Our starting design is an 82-residue helical minibinder, and it lies with its second and third helices against the strands and loops of the target, a tail protein from metagenomes, possibly a single domain of it.

The target sequence: MAIGLESRNCVDYATLAVSSTAVGLDSASPTLTAGHTVKRAIITVETDSVRFRMDGTDPTGSEGQLLYKDDVLDFTDANYESVLKAIKFIRVTTDAALKIHYLD

The starting binder: SIEEELEELQRLAARGAEVARRGEREATTLLKSANFSAIAQQFERVGELAAKGLEEEDPEAAARHYRDRIEHLEGNTREAMQ

This is the structural model for those sequences.
């Protein structure tokens, strides 16, 4: 495997608005819904804090793992596609956004 | 001192990251592994912030924020281990 070659092919980019209702990545990215293979996702939080859960239960403003503005989640394992389909985000205080790069 | 507090926060974050990375390696499901990885990344982030905490506009407020982040992450780790 060439170091960095496969992880540097961005196959999709999405912006996900995060507000008072929990939302998943598939609502913002046709790549996950179109059956593309995604090996890595890099998620950057913008504007304000969010909470997330990846166990299939919706997060709330008080339940879930907290991410702050400018935090980054990097899901680097090719086996995490099911996690990426299950993860959901919700705002904590004011609306936020996620910028997501999907790599193969 | 604020310097000593920031150094303590760095040590706590590093220890938290170590525990979470161990949970990641020992996890029996992909979901648990991903959860611990996310926790570890956030401990590592707050450790980096604490290392530069004296450069903040208000270091005492920053330290309180970093301590709150660490406490939440420690709670996330305990929940993930259940």
């Amino acid at each position: 495997m060439a170091i960095g070659l496969e992880s540097r092919n961005c196959v999709d980019y999405a912006t996900l608005a995060v507000s008072s209702t929990a939302v998943g990545l598939d609502s913002a990215s046709p790549t996950l819904t179109a059956g593309h293979t995604v090996k890595r996702a890099i998620i950057t939080v913008e504007t304000d804090s969010v909470r997330f859960r990846m166990d299939g239960t919706d997060p709330t403003g008080s339940e879930g793992q907290l991410l702050y503005k400018d935090d980054v989640l990097d899901f680097t394992d090719a086996n995490y596609e099911s996690v990426l389909k299950a993860i959901k985000f919700i705002r904590v205080t004011t609306d936020a956004a996620l910028k997501i790069h999907y790599l193969d | 001192s604020i310097e000593e507090e920031l150094e303590e926060l760095q040590r706590l974050a590093a220890r938290g990251a170590e525990v979470a990375r161990r949970g990641e390696r020992e996890a029996t499901t992909l979901l648990k592994s991903a959860n611990f990885s996310a926790i570890a990344q956030q401990f590592e982030r707050v450790g980096e912030l604490a290392a530069k905490g004296l450069e903040e506009e208000d270091p005492e407020a920053a330290a309180r924020h970093y301590r709150d982040r660490i406490e939440h992450l420690e709670g996330n780790t305990r929940e993930a281990m259940q």

Helix 2 makes most of the contacts. Its early turns lie near the target's Met54, Tyr80 and Val83, and its later turns reach the strand carrying Asp71, Val72 and Asp74. Helix 3 rests against the target's Tyr68. Every structure and effect we discuss is computed, and none has been confirmed by experiment. Each mutant is built on the best design so far, the incumbent, and compared with it.

We begin with mutant A34V with N35L, where predicted binding is greatly diminished. In the incumbent, the binder's Ala34 nestles among the target's Met54, Tyr80 and Val83, while Asn35 lies against Met54 and hydrogen-bonds to Gln65. The mutant cannot be placed reliably. Valine may crowd its site, and leucine cannot make that hydrogen bond, but we can't apportion the blame.

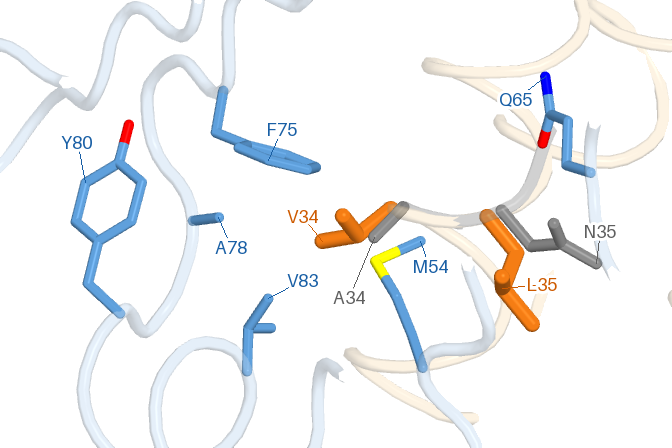
A34V and N35L near the target's Met54, Gln65, Tyr80 and Val83, with old side chains gray, new ones orange and target residues blue. Throughout, dashed lines are the polar contacts of just the one model drawn; the text goes by what most predictions agree on, which may be fewer bonds.

It seems from the prediction that R45N with R69I is very unfavorable to binding. Both binder arginines form salt bridges with the target's Asp71, and Arg69 also leans on Tyr68. With both gone, no dependable complex emerges, plausibly because that carboxylate has lost its positive partners.

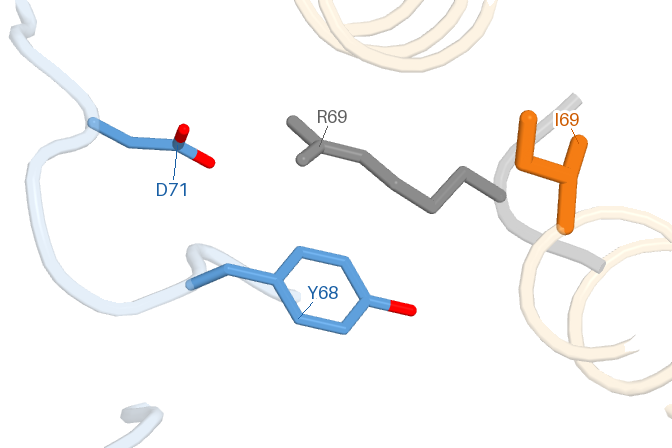
R69I laid onto the earlier design's pose, beside the target's Tyr68 and Asp71.

The R69Y variant is predicted to bind the target far worse. Again the binder finds no settled position. Tyrosine could in principle stack against the target's Tyr68, but it offers no charge to Asp71. Since Arg45 is still present, losing Arg69 alone is evidently enough.

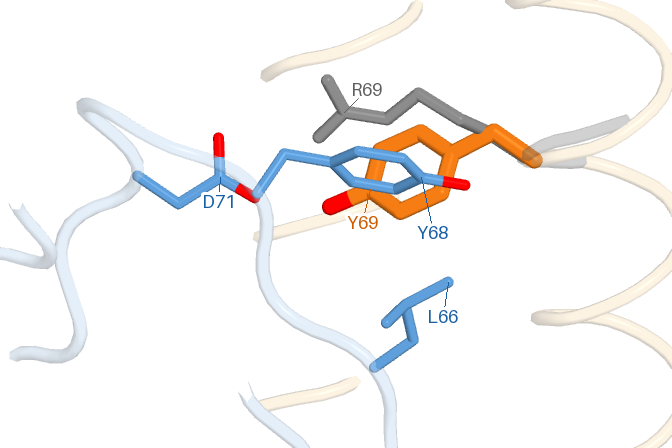
R69Y laid onto the earlier design's pose, with the target's Leu66, Tyr68 and Asp71.

The modeled complex suggests that D68E tightens binding. Position 68 of the binder, on helix 3, has no consistent contact with the target before or after, so the contacts don't explain the gain. Glutamate generally suits a helix better than aspartate, which might steady the neighboring Arg69. This mutant becomes the incumbent.

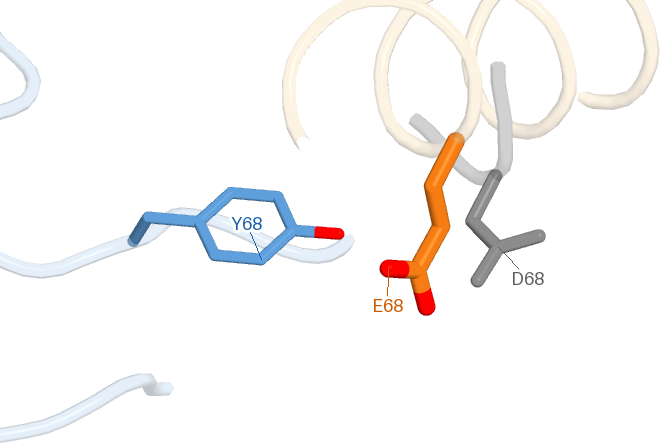
The binder's D68E, with the target's Tyr68.

Predicted binding after N35R with E68R is far worse than the incumbent's. The binder's Asn35 had fitted against the target's Met54 and hydrogen-bonded to Gln65, whereas the long arginine only grazes them. Position 68 stays clear of the target. The lost bond is a likely cause, though the charge reversal at 68 could contribute.

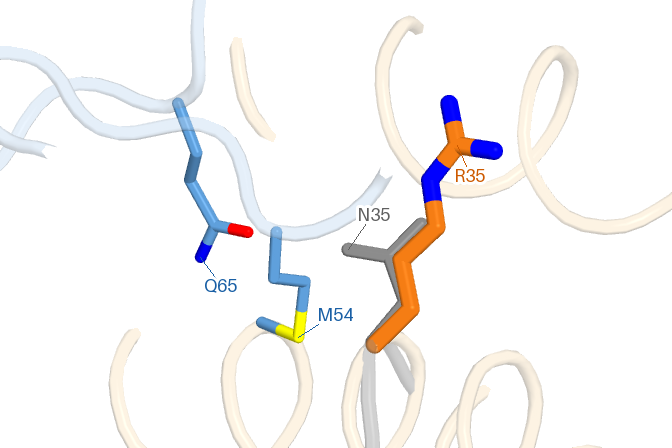
N35R beside the target's Met54 and Gln65.

In mutant A34L, modeled binding is sharply diminished. The leucine keeps the target's Met54 and Val83 and reaches Phe75 and Ala78, but gives up Tyr80. Its neighbors shift too: the binder's Leu30 leaves Asn79 and Tyr80 for Val83, Leu31 loses Asp55, and Ala38 and Gln41 meet Leu73. The extra bulk probably pushes helix 2 out of its seat, so new contacts need not mean a better fit.

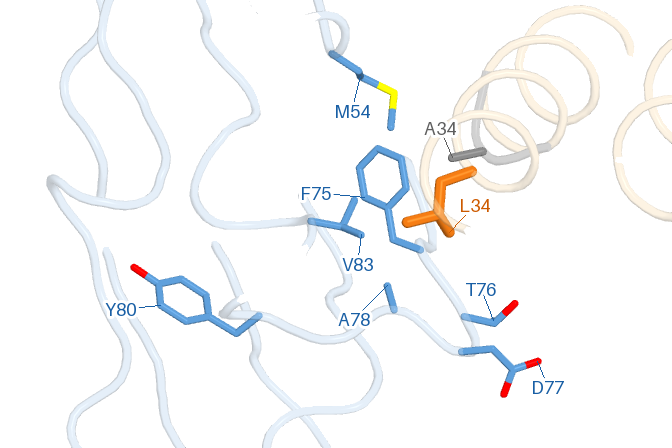
A34L among the target's Met54, Phe75, Ala78, Tyr80 and Val83.

It seems that S33E with R45K is unfavorable to predicted binding. The binder's Ser33 had hydrogen-bonded to the target's Tyr80, and glutamate instead brings a negative charge close to Asp77. At position 45, arginine in this incumbent only brushes Asp70 and Asp71, and lysine does likewise. The binder's His72 also loses the target's Leu66. Repulsion is a reasonable suspect, but neither edit is isolated.

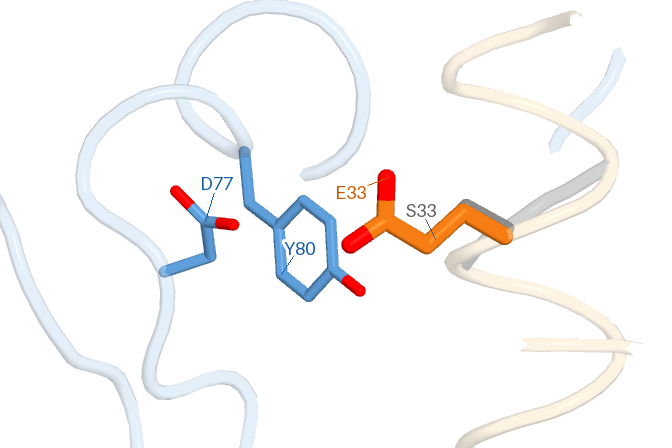
S33E near the target's Asp77 and Tyr80.

The A38L variant is predicted to bind the target better. The binder's Ala38, midway along helix 2, scarcely reaches the surface below it. Leucine settles against the target's Phe52, Met54, Leu73 and Phe75, apparently filling a hydrophobic hollow that alanine left open. The same substitution that seemed to crowd position 34 finds room one turn away, and we carry it forward.

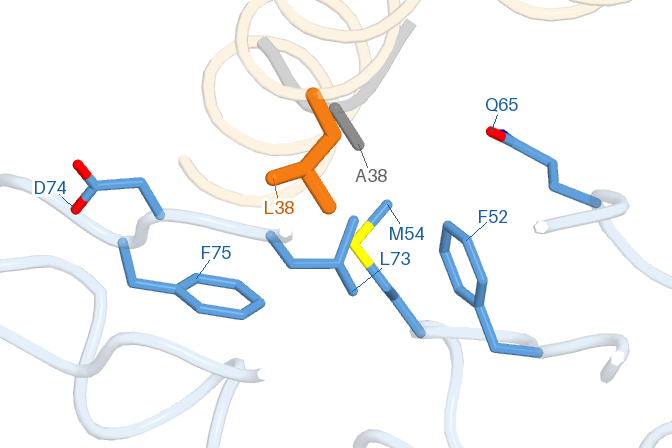
A38L with the target's Phe52, Met54, Leu73 and Phe75.

The modeled complex suggests that S33A loosens binding. Alanine still touches the target's Tyr80 but lacks the hydroxyl that bonded to it. The binder's Glu24 picks up a hydrogen bond to that tyrosine, while His72 slips off the target's Leu66. The serine's bond appears to be worth more than its substitute.

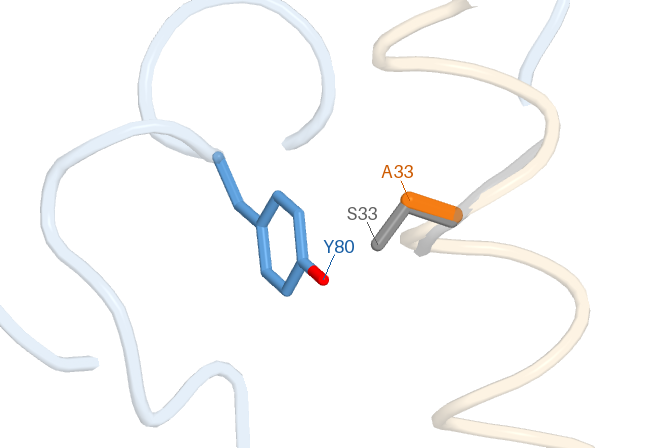
S33A beside the target's Tyr80.

Computed binding after L31Y with S33Y is much worse than the incumbent's. The binder's Tyr31 keeps leucine's contacts with the target's Met54 and Asp55. Tyr33 lies against Tyr80 and hydrogen-bonds to Asp77, leaving the binder's Ser37 to bond with Tyr80. Meanwhile Leu30 loses the target's Tyr80, and Gln42 loses Leu67. The two large rings together may displace the helix.

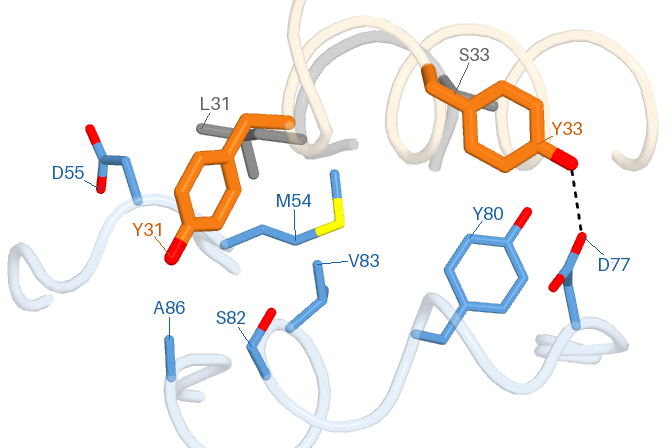
L31Y and S33Y near the target's Met54, Asp55, Asp77 and Tyr80.

For mutant L31Q, predicted binding is diminished. Glutamine touches the same target residues, Met54 and Asp55, and farther off the binder's His72 loses Leu66. The local contacts say little here, though a polar amide is presumably a poorer companion for methionine than leucine is.

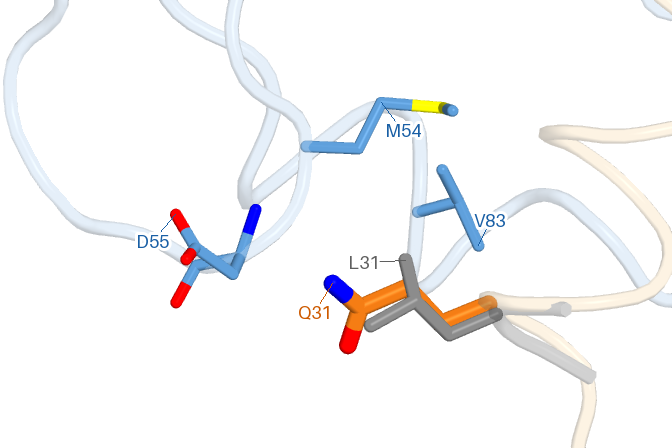
L31Q with the target's Met54, Asp55 and Val83.

It seems that E4D with H72R is inconsequential for modeled binding. The binder's position 4, on helix 1, stays away from the target. Arg72 keeps histidine's contact with the target's Leu66 and adds a hydrogen bond to Tyr68, but sits near the positive Arg51. Gain and repulsion may cancel, and the incumbent stays.

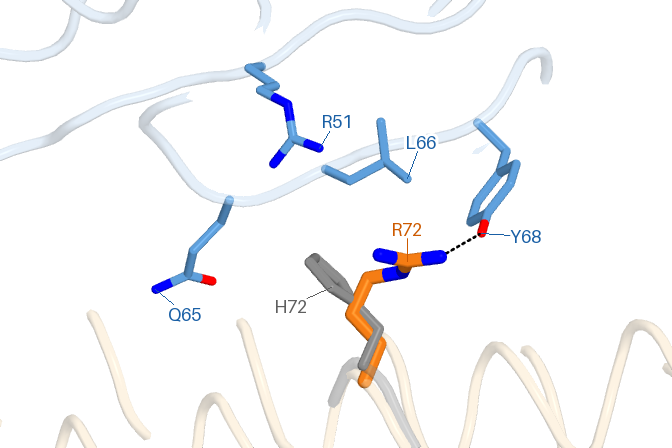
H72R among the target's Arg51, Leu66 and Tyr68.

The variant with L31Q and R69F is predicted to bind far worse. No trustworthy arrangement emerges, so we can't inspect the new contacts. The incumbent had Leu31 against the target's Met54 and Asp55, and Arg69 engaging Tyr68 and Asp71. L31Q alone was milder, which points toward the loss of the arginine.

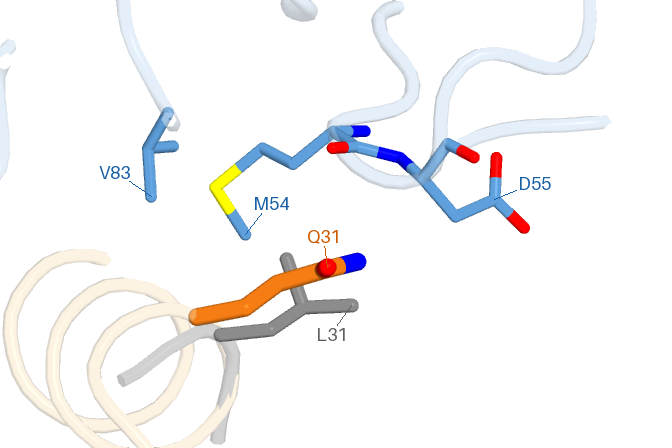
L31Q laid onto the earlier design's pose, near the target's Met54, Asp55 and Val83.

The modeled complex suggests that L30D weakens binding. The binder's Leu30 rests against the target's Asn79 and Tyr80, and aspartate retains only Asn79. A short, charged side chain is probably a poor cover for the aromatic ring.

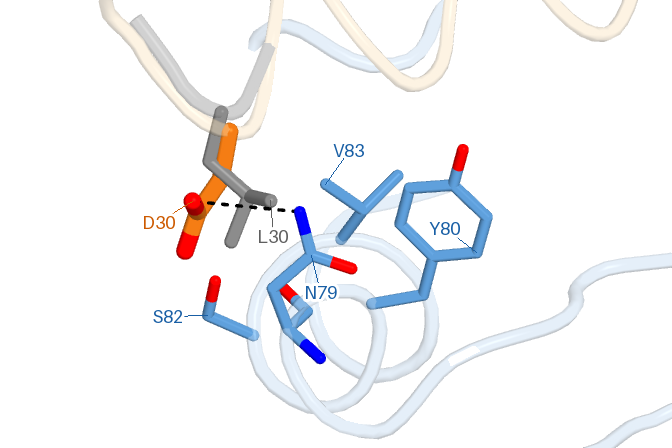
L30D beside the target's Asn79, Tyr80 and Val83.

Binding after R45V is predicted to be far worse than the incumbent's. Here the binder's Arg45 forms a salt bridge with the target's Asp71, and valine makes no lasting contact at all. One turn away, Gln42 loses both Leu67 and its hydrogen bond to the backbone of Val72. The arginine, although its bridge comes and goes between models, seems to help hold this end of helix 2 down.

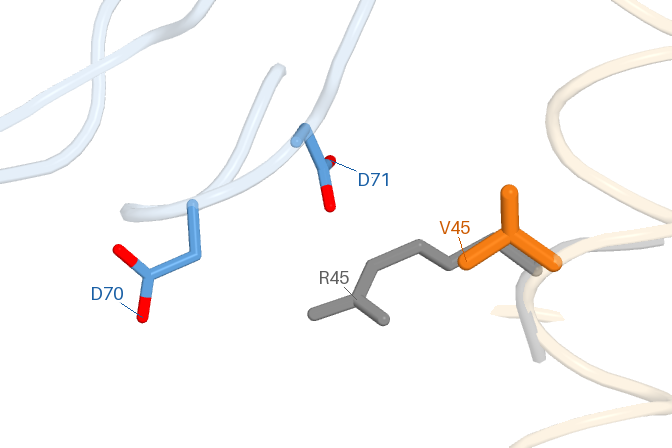
R45V with the target's Asp70 and Asp71.

In mutant E24Q with H72L, predicted binding is enhanced. The binder's position 24 only skims the target's Tyr80 either way, and Leu72 makes glancing contact with Leu66 and Tyr68, where histidine lay firmly against Leu66. These contacts don't account for the gain. Removing a negative charge near an acidic surface could help, as could leucine's liking for helices, but neither edit can take the credit. Both join the incumbent.

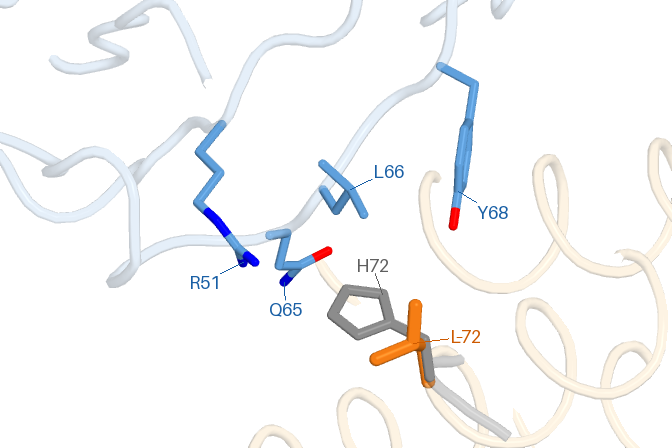
H72L near the target's Arg51, Leu66 and Tyr68.

It seems that S33A with I39T is strongly unfavorable to predicted binding. Alanine gives up the hydrogen bond to the target's Tyr80 and now hardly reaches the ring. Threonine loses isoleucine's light touch on Gln65, and the binder's Gln42 comes off Leu67. S33A cost less by itself, so I39T may add to the damage, although the incumbent has changed since then.

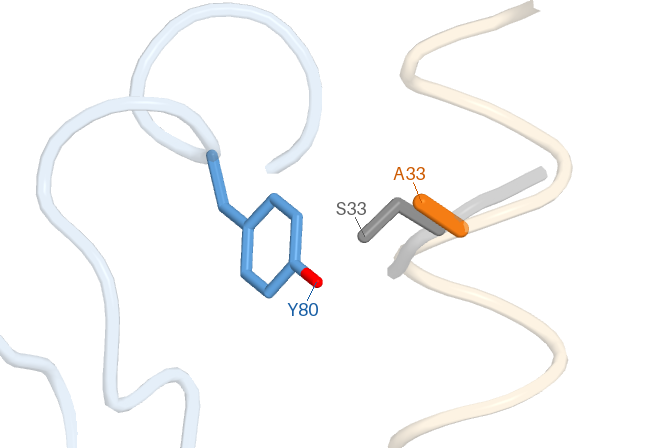
S33A next to the target's Tyr80.

The R69F variant is predicted to bind the target far worse. Once more the binder cannot be positioned with any certainty, this time with Leu31 intact. Like tyrosine, phenylalanine offers a ring to the target's Tyr68 and no charge to Asp71, which suggests that the salt bridge is what this position needs.

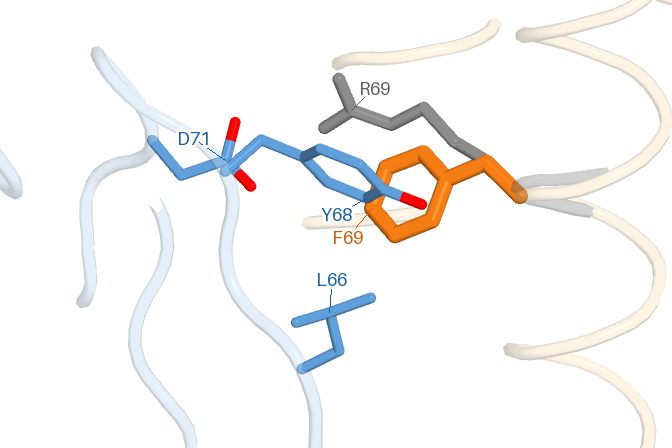
R69F laid onto the earlier design's pose, with the target's Leu66, Tyr68 and Asp71.

The best design overall therefore carries E24Q, A38L, D68E and H72L. Its modeled interface is confident, and its predicted binding is far better than that of the start.

The final binder: SIEEELEELQRLAARGAEVARRGQREATTLLKSANFSLIAQQFERVGELAAKGLEEEDPEAAARHYRERIELLEGNTREAMQ

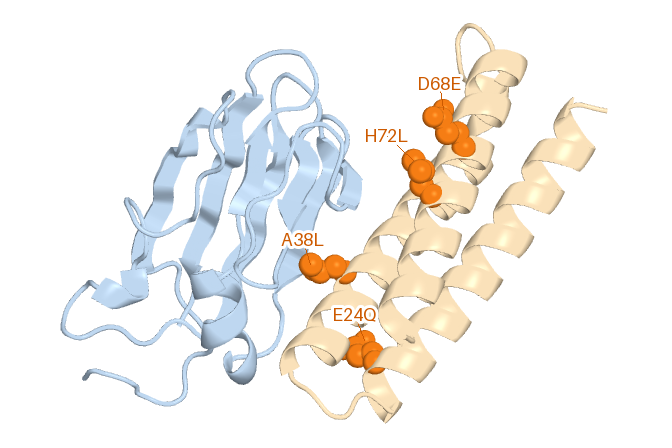
The whole final complex, with the target pale blue, the binder pale orange and side chains that differ from the start as orange spheres.

So what does this target want? The predictions favor a leucine at binder position 38, filling the hollow of Phe52, Met54, Leu73 and Phe75, and a small alanine at 34 against Tyr80 and Val83. They favor leucines at 30 and 31 over the polar replacements tried, and a serine at 33 bonding to Tyr80. Asn35, bonded to the target's Gln65, looks worth keeping, although it was only changed in pairs. The binder's Gln41 and Gln42 grip the backbone of Asp74 and Val72, and its His65 and Asn76 rest on Tyr68 and Gln65, but these were never varied.

At the acidic Asp71, the predictions strongly favor arginine at binder position 69, and at 45 as well, even though Arg45 makes no firm contact in the final model. They also favor Glu68, and Gln24 together with Leu72, for reasons the contacts leave open. They argue against bulk at 34, paired large rings at 31 and 33, probably a negative charge facing Asp77, and above all an uncharged side chain in place of either arginine.